Engineer: The target is Sex-regulated protein janus-A from Polyphaga, possibly just one domain of it: MIRAAATASQQLRKMASSAIPQIKNVDIDPRGTFKYILIKVSCPDSDGKFEDKLIVRGYAECGYHSDINDKVTDELQALKSSKVIKDWRSKVLGGGRIKHDPGAKTINVYGYSQGFGKADHELSVDIIKTQYPSYQITWSDEGY

The starting design is a 91-residue minibinder: LPEPTLEELEAWFYEALAEIERIVQRQRAAGPGGKPEARQQLEQLQQEILAASEQAIAAAGREPATGLSARLLIVAHEARKQVREELRKLQ

Co-folded model of the target and the binder:
Amino acid sequence: MIRAAATASQQLRKMASSAIPQIKNVDIDPRGTFKYILIKVSCPDSDGKFEDKLIVRGYAECGYHSDINDKVTDELQALKSSKVIKDWRSKVLGGGRIKHDPGAKTINVYGYSQGFGKADHELSVDIIKTQYPSYQITWSDEGY
Amino acid sequence: LPEPTLEELEAWFYEALAEIERIVQRQRAAGPGGKPEARQQLEQLQQEILAASEQAIAAAGREPATGLSARLLIVAHEARKQVREELRKLQ
């Protein structure tokens, strides 16, 4: 009977398919005010079924929200090309701005993207909190 | 008592959304005189949704690589939006 061997193999598959943060939930500049986008990324899991992940990305060097998406697309394609992930899909769910004050441990999320529309900032805040749990994080539907 | 799984938390939020609808339907059947009870019930449920949302955010932070984390945050967010909107309508 090979139940013990199957169990060990099953545990190894779980370890290999989980716990690798190849695509960060949140990657934003460490300080300042900058544009951001909320993105749904889909990648196949160990069984080949696509799973979704919500990510937040924002960089002061990006003059347009579309520049942020270009960086993210390049990141995802590089991960695929190096075989860290098998495939990917993405959809920008909207954009805005982030004010990140690391000295005060505050993040404020507001505004919109003319090209991508307004992100649901309350959802973006939930995601940011998963990686900044000690911060005071607020949002507003005002501004741009 | 074991810590709830992401799947159990997701199910809890769907039940919370259903409970919001039941409270609203009972208030509509009772007319304006039913509004104080509905407001009290929704305020209590809102506190439960807020507490569950903090659990969901923490759980999603521990298990970031699953699509269930995304679904959980979405439904938690929808529950907070829905209870807030229904409370606003009762003002």

How does it sit?

Analyst: The structures are modeled, so every effect on binding is a prediction, not a measurement. The binder's second helix rests I57 against D126, K129 and T130 on a target helix. Its third helix meets a target strand: G67 makes a backbone hydrogen bond to E51, A70 lies against K53 and L54, and I74 against L54. Further along, binder H77 hydrogen-bonds to target D120 and nestles against E122 and L123. Binder R80 forms salt bridges with target E122 and D126, K81 with D120, and R84 with E122.

Engineer: What's your best estimate: does R80E strengthen, weaken or preserve binding?

Analyst: It weakens it greatly, by this estimate. The variant has no reliable pose, so its contacts are unknown. Probably glutamate is repelled by target E122 and D126, which the arginine paired with.

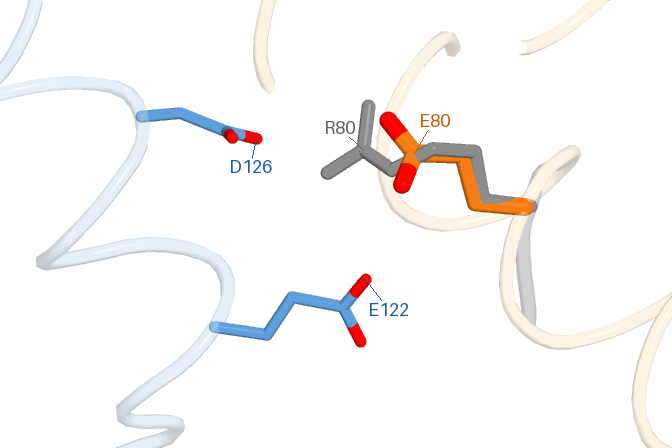
R80E overlaid on the parent's pose near E122 and D126, with the old side chain gray, the new one orange and target residues blue. Here and below, any dashes link polar atoms that lie close in one sampled model; only those that persist from model to model count as bonds in the text.

Engineer: Tell me whether R84G gains or loses affinity.

Analyst: It loses predicted affinity. The salt bridge to target E122 disappears, and glycine may also loosen the third helix.

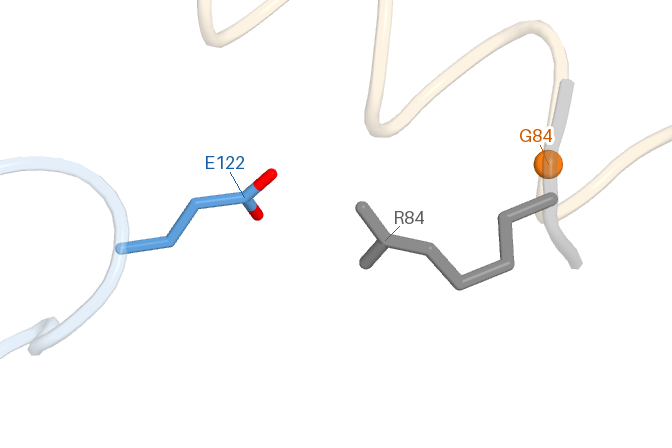
R84G beside target E122.

Engineer: Suppose I74V goes in. What happens to binding?

Analyst: Predicted binding stays put. The shorter valine only grazes target L54, and binder G67 loses its hydrogen bond to E51, yet neither seems to cost much. The starting design remains the parent.

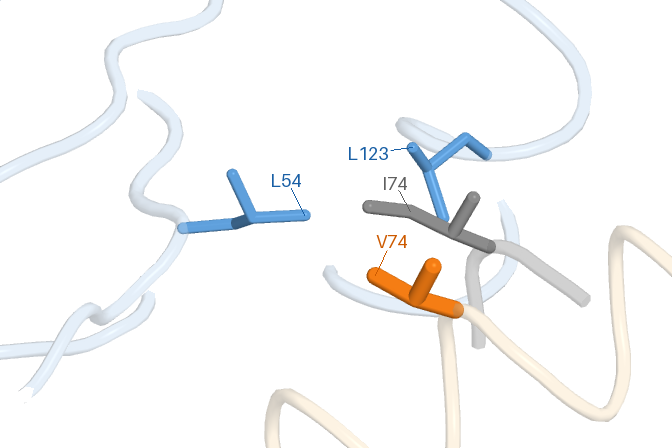
I74V with target L54 and L123.

Engineer: Would I57Y bind less well than the parent?

Analyst: Yes, less well in the model. Tyrosine adds a hydrogen bond to target D126 and keeps K129, but leaves T130. The pose moves and binder G67's hydrogen bond goes, suggesting the ring fits less well than isoleucine.

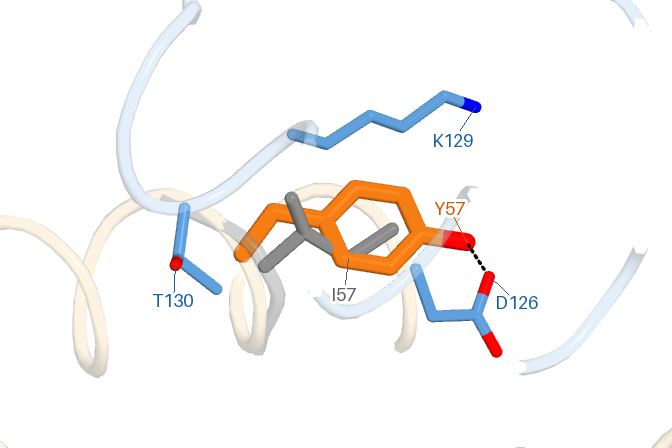
I57Y with target D126, K129 and T130, the parent overlaid on the new pose.

Engineer: Briefly, how does R84E change binding?

Analyst: It erodes predicted binding. Like glycine, glutamate makes no lasting contact. Since it suits a helix much better, the missing salt bridge to target E122 is the likelier shared cause.

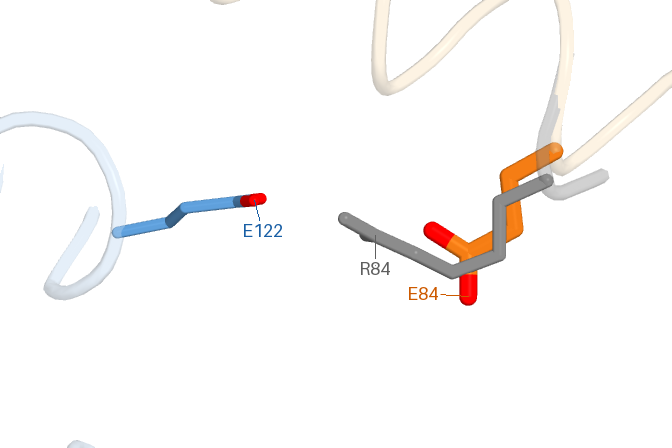
R84E beside target E122.

Engineer: What do you estimate for S53E in the binder?

Analyst: Much weaker binding, by this estimate. This second-helix serine had no stable contact, whereas glutamate puts negative charge near target D126, probably causing repulsion. Binder P64 gains a backbone hydrogen bond to target K53, while G67 loses its own.

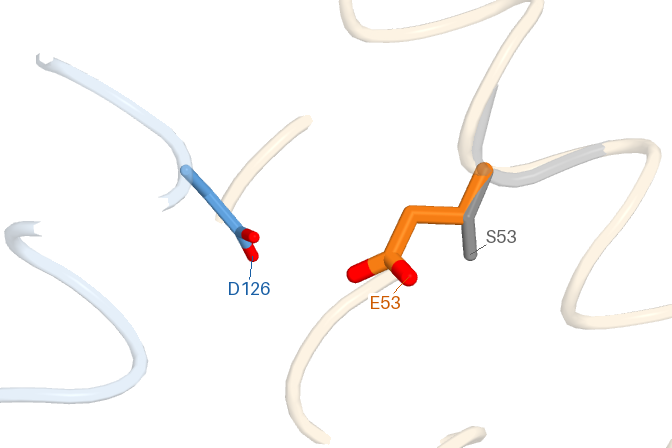
Binder S53E near target D126, the parent overlaid on the new pose.

Engineer: Does I74Y gain or lose affinity?

Analyst: It loses predicted affinity. Tyrosine gives up target L54 and merely brushes L123. Valine was tolerated with little contact, so the ring's bulk or shape may be the problem.

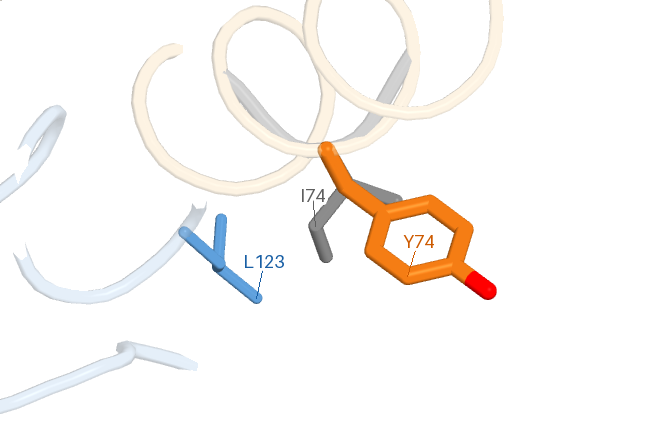
I74Y near target L123, the parent overlaid on the new pose.

Engineer: What happens with A60I?

Analyst: Predicted binding increases. This second-helix alanine hardly reached target T130. Isoleucine settles against it as the pose adjusts, plausibly burying more nonpolar surface. This variant becomes the parent.

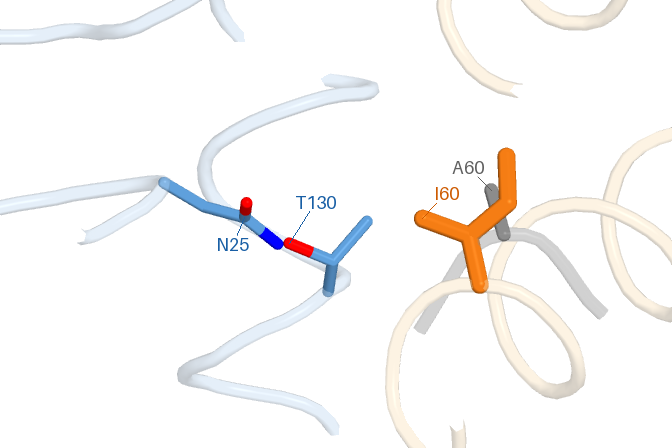
A60I with target N25 and T130.

Engineer: Would G61N/A65Y bind less well than that parent?

Analyst: Yes, far less well in the model. N61, in the second helix, presses on target T130, which glycine only skimmed. Y65, in the following loop, keeps target K53 and adds I20 and N25. But the pose shifts, pulling binder I57 and I60 off T130 and A70 off D52. The new contacts seem to displace better ones, though neither mutation can be singled out here.

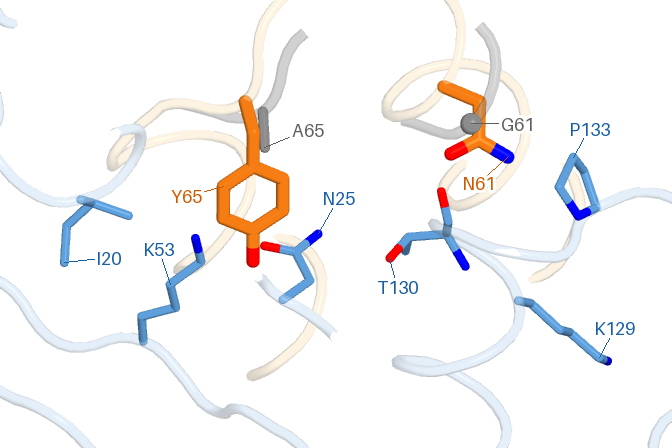
G61N/A65Y with target I20, N25, K53, K129, T130 and P133, the parent overlaid on the new pose.

Engineer: What does P64I do?

Analyst: It sharply erodes predicted binding. The loop proline lightly touched target P21, while isoleucine holds no contact. The binder moves and its K81 loses the bridge to D120. Proline's rigidity may help set the loop's shape.

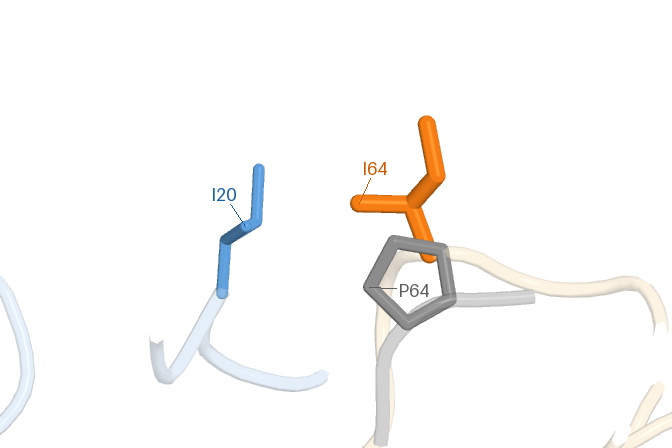
P64I near target I20, the parent overlaid on the new pose.

Engineer: Does A59K strengthen, weaken or preserve binding?

Analyst: It strengthens it, by this estimate. The pose changes, but neither residue at this second-helix position steadily touches the target, so contacts don't explain the gain. A59K joins A60I in the parent.

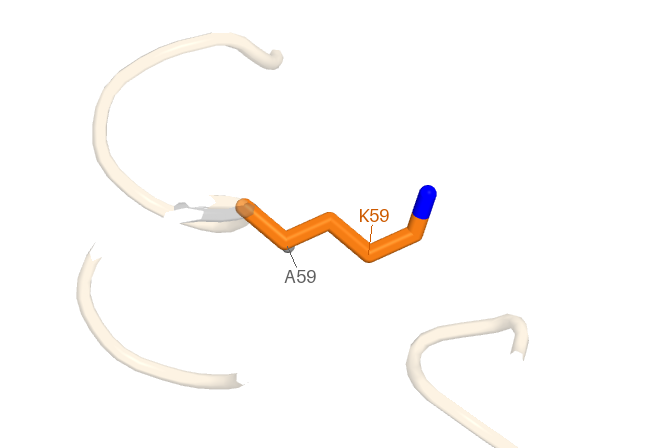
A59K, the parent overlaid on the new pose, with no target residue close enough to draw.

Engineer: Tell me whether G61A gains or loses affinity.

Analyst: It loses predicted affinity. Alanine leans on target T130, and binder I57 loses contact with that threonine. Even a methyl group may crowd this spot.

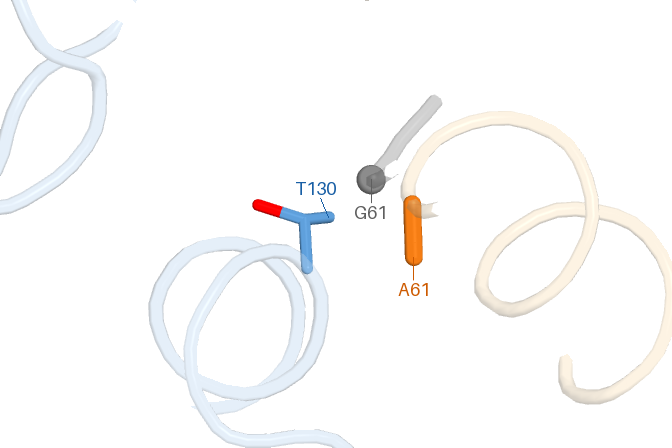
G61A beside target T130.

Engineer: Say E19S is introduced. What happens?

Analyst: Predicted binding holds about level despite a shift in pose. Neither side chain at this first-helix position has a persistent target contact. The parent stays.

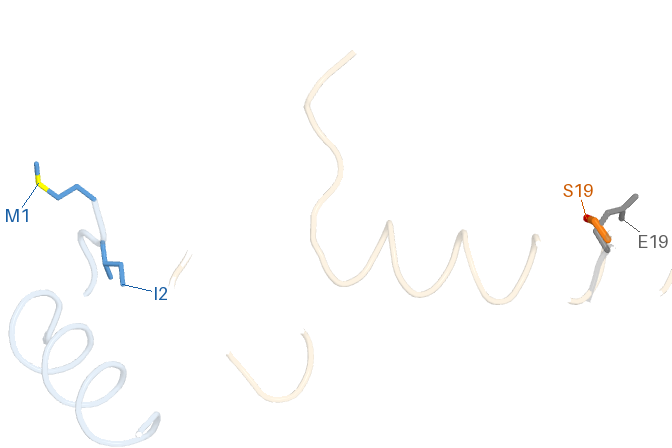
E19S with target M1 and I2.

Engineer: Would E8N/R84Y bind less well?

Analyst: Yes, the prediction is far weaker. First-helix E8 gives up a faint contact with target A4, Y84 cannot keep the E122 salt bridge, and the pose moves. Earlier losses at 84 implicate that bridge, but E8N's share is unknown.

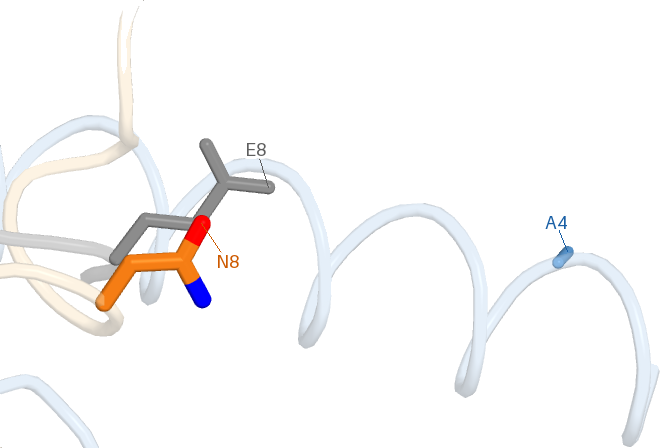
The E8N mutation of E8N/R84Y, near target A4.

Engineer: How does S69D/I74L change binding?

Analyst: It boosts predicted binding. Position 69, in the third helix, has no steady contact either way, while L74 keeps target L54 and adds L123. In the shifted pose, binder A65 gains I20, and A70 trades K53 for L54. Leucine spanning that greasy patch is a plausible cause, but the mutations aren't separated. Both enter the parent.

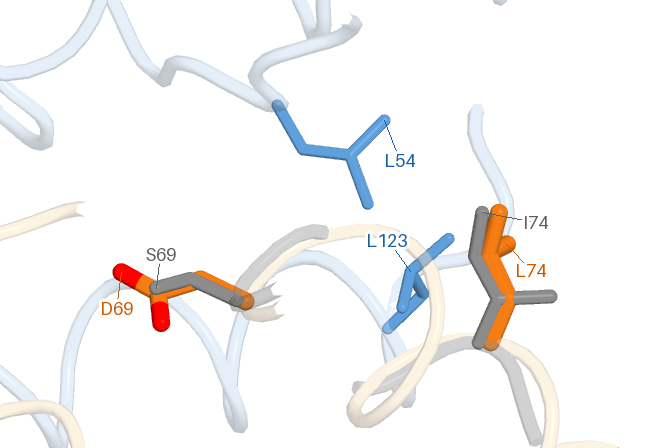
S69D/I74L with target L54 and L123.

Engineer: What's your estimate for A70E/L73I?

Analyst: Binding weakens greatly, by this estimate. E70 keeps target D52 and L54, adds K53 and hydrogen-bonds to L54's backbone. I73, also in the third helix, stays marginal, brushing T130 instead of I127. The pose shifts: binder W12 gains target I2, but A65 loses I20 and H77 loses packing against D120. A bulky acid beside D52 may be unfavorable, though either mutation could be responsible.

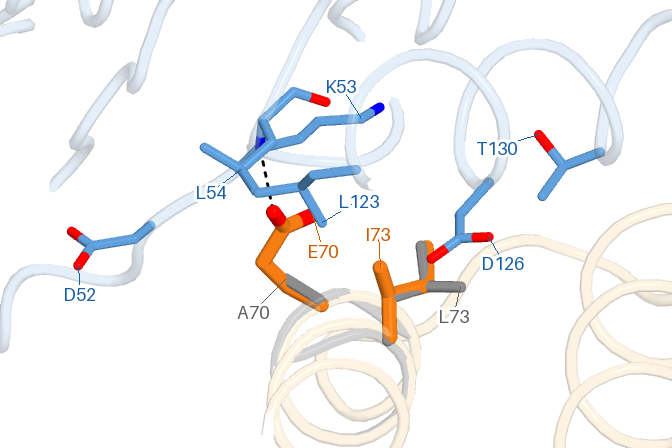
A70E/L73I with target D52, K53, L54, L123, D126 and T130, the parent overlaid on the new pose.

Engineer: Does A70V gain or lose affinity?

Analyst: It loses predicted affinity. Valine keeps target D52 and L54, and binder A65 even gains P21, so the contacts give no clear reason. Space against the strand may be tight, and valine favors helices less than alanine does.

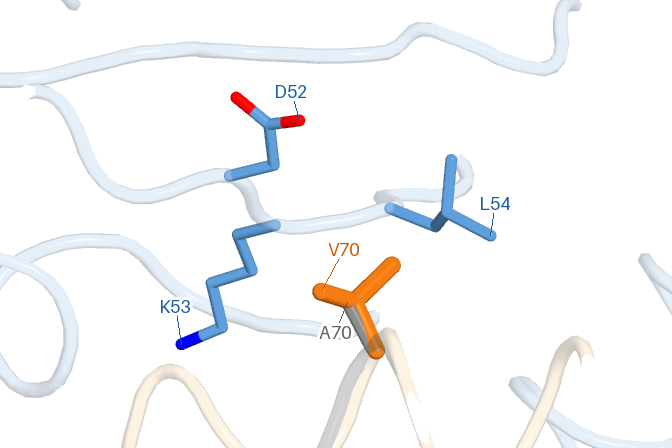
A70V with target D52, K53 and L54.

Engineer: What happens with G61N alone?

Analyst: Predicted binding falls steeply. Asparagine hydrogen-bonds to target T130's backbone and contacts T130 and P133. Binder A70 regains K53, but A65 loses I20. As with alanine, a side chain here seems to disturb neighboring packing. That could also explain G61N/A65Y, although its parent differed.

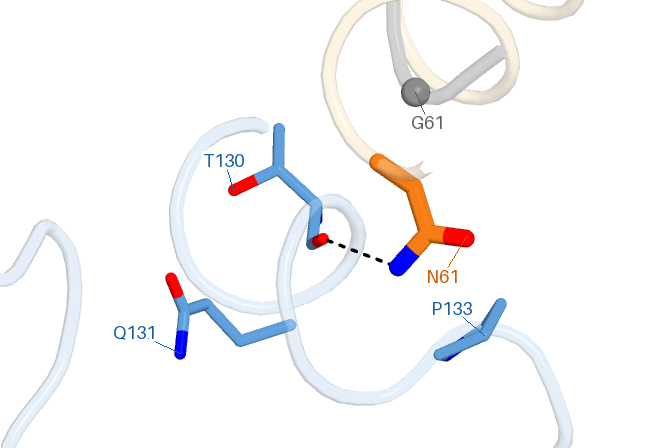
G61N with target T130, Q131 and P133.

Engineer: Would K81Y bind less well than the parent?

Analyst: No, about as well in the model. Tyrosine drops the salt bridge to target D120 and makes no steady replacement, so that bridge appears dispensable. The parent is kept.

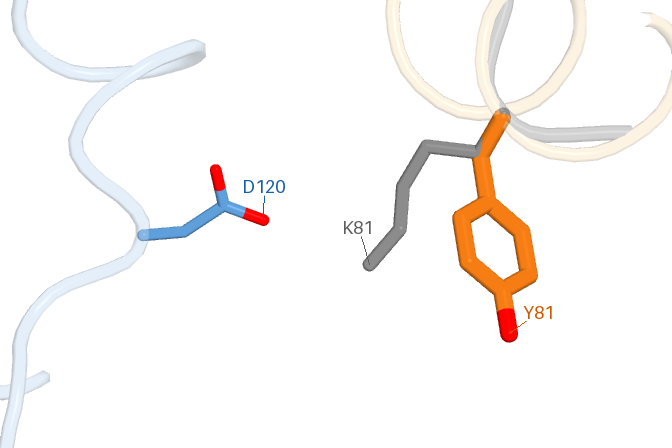
K81Y beside target D120.

Engineer: Which design comes out best, and what does this target want?

Analyst: A59K/A60I/S69D/I74L, with a confidently modeled interface and far stronger predicted binding than the start: LPEPTLEELEAWFYEALAEIERIVQRQRAAGPGGKPEARQQLEQLQQEILAASEQAIAKIGREPATGLDARLLLVAHEARKQVREELRKLQ

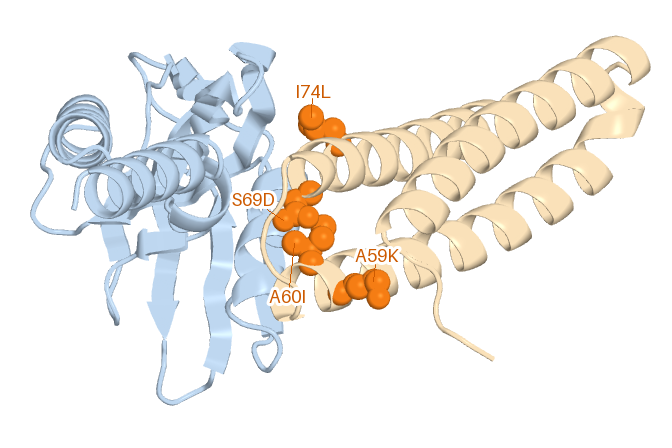
The final complex, target pale blue and binder pale orange, with side chains that differ from the start as orange spheres.

The predictions favor positive charge facing the target's acidic patch: binder R80 against E122 and D126, and R84 against E122. K81 seems to matter less. Binder H77 sits against D120, E122 and L123, but is never varied.

They also favor aliphatic packing, with binder I57 and I60 on target T130 and L74 across L54 and L123, though L74's gain comes together with D69. Where the fit looks tight, they prefer the binder's small G61 and A70, along with P64 in the loop. K59 helps for reasons the contacts don't show.

They argue against acids at binder positions 53, 80 and 84, tyrosine at 57 or 74, and new contacts that come at the expense of existing packing.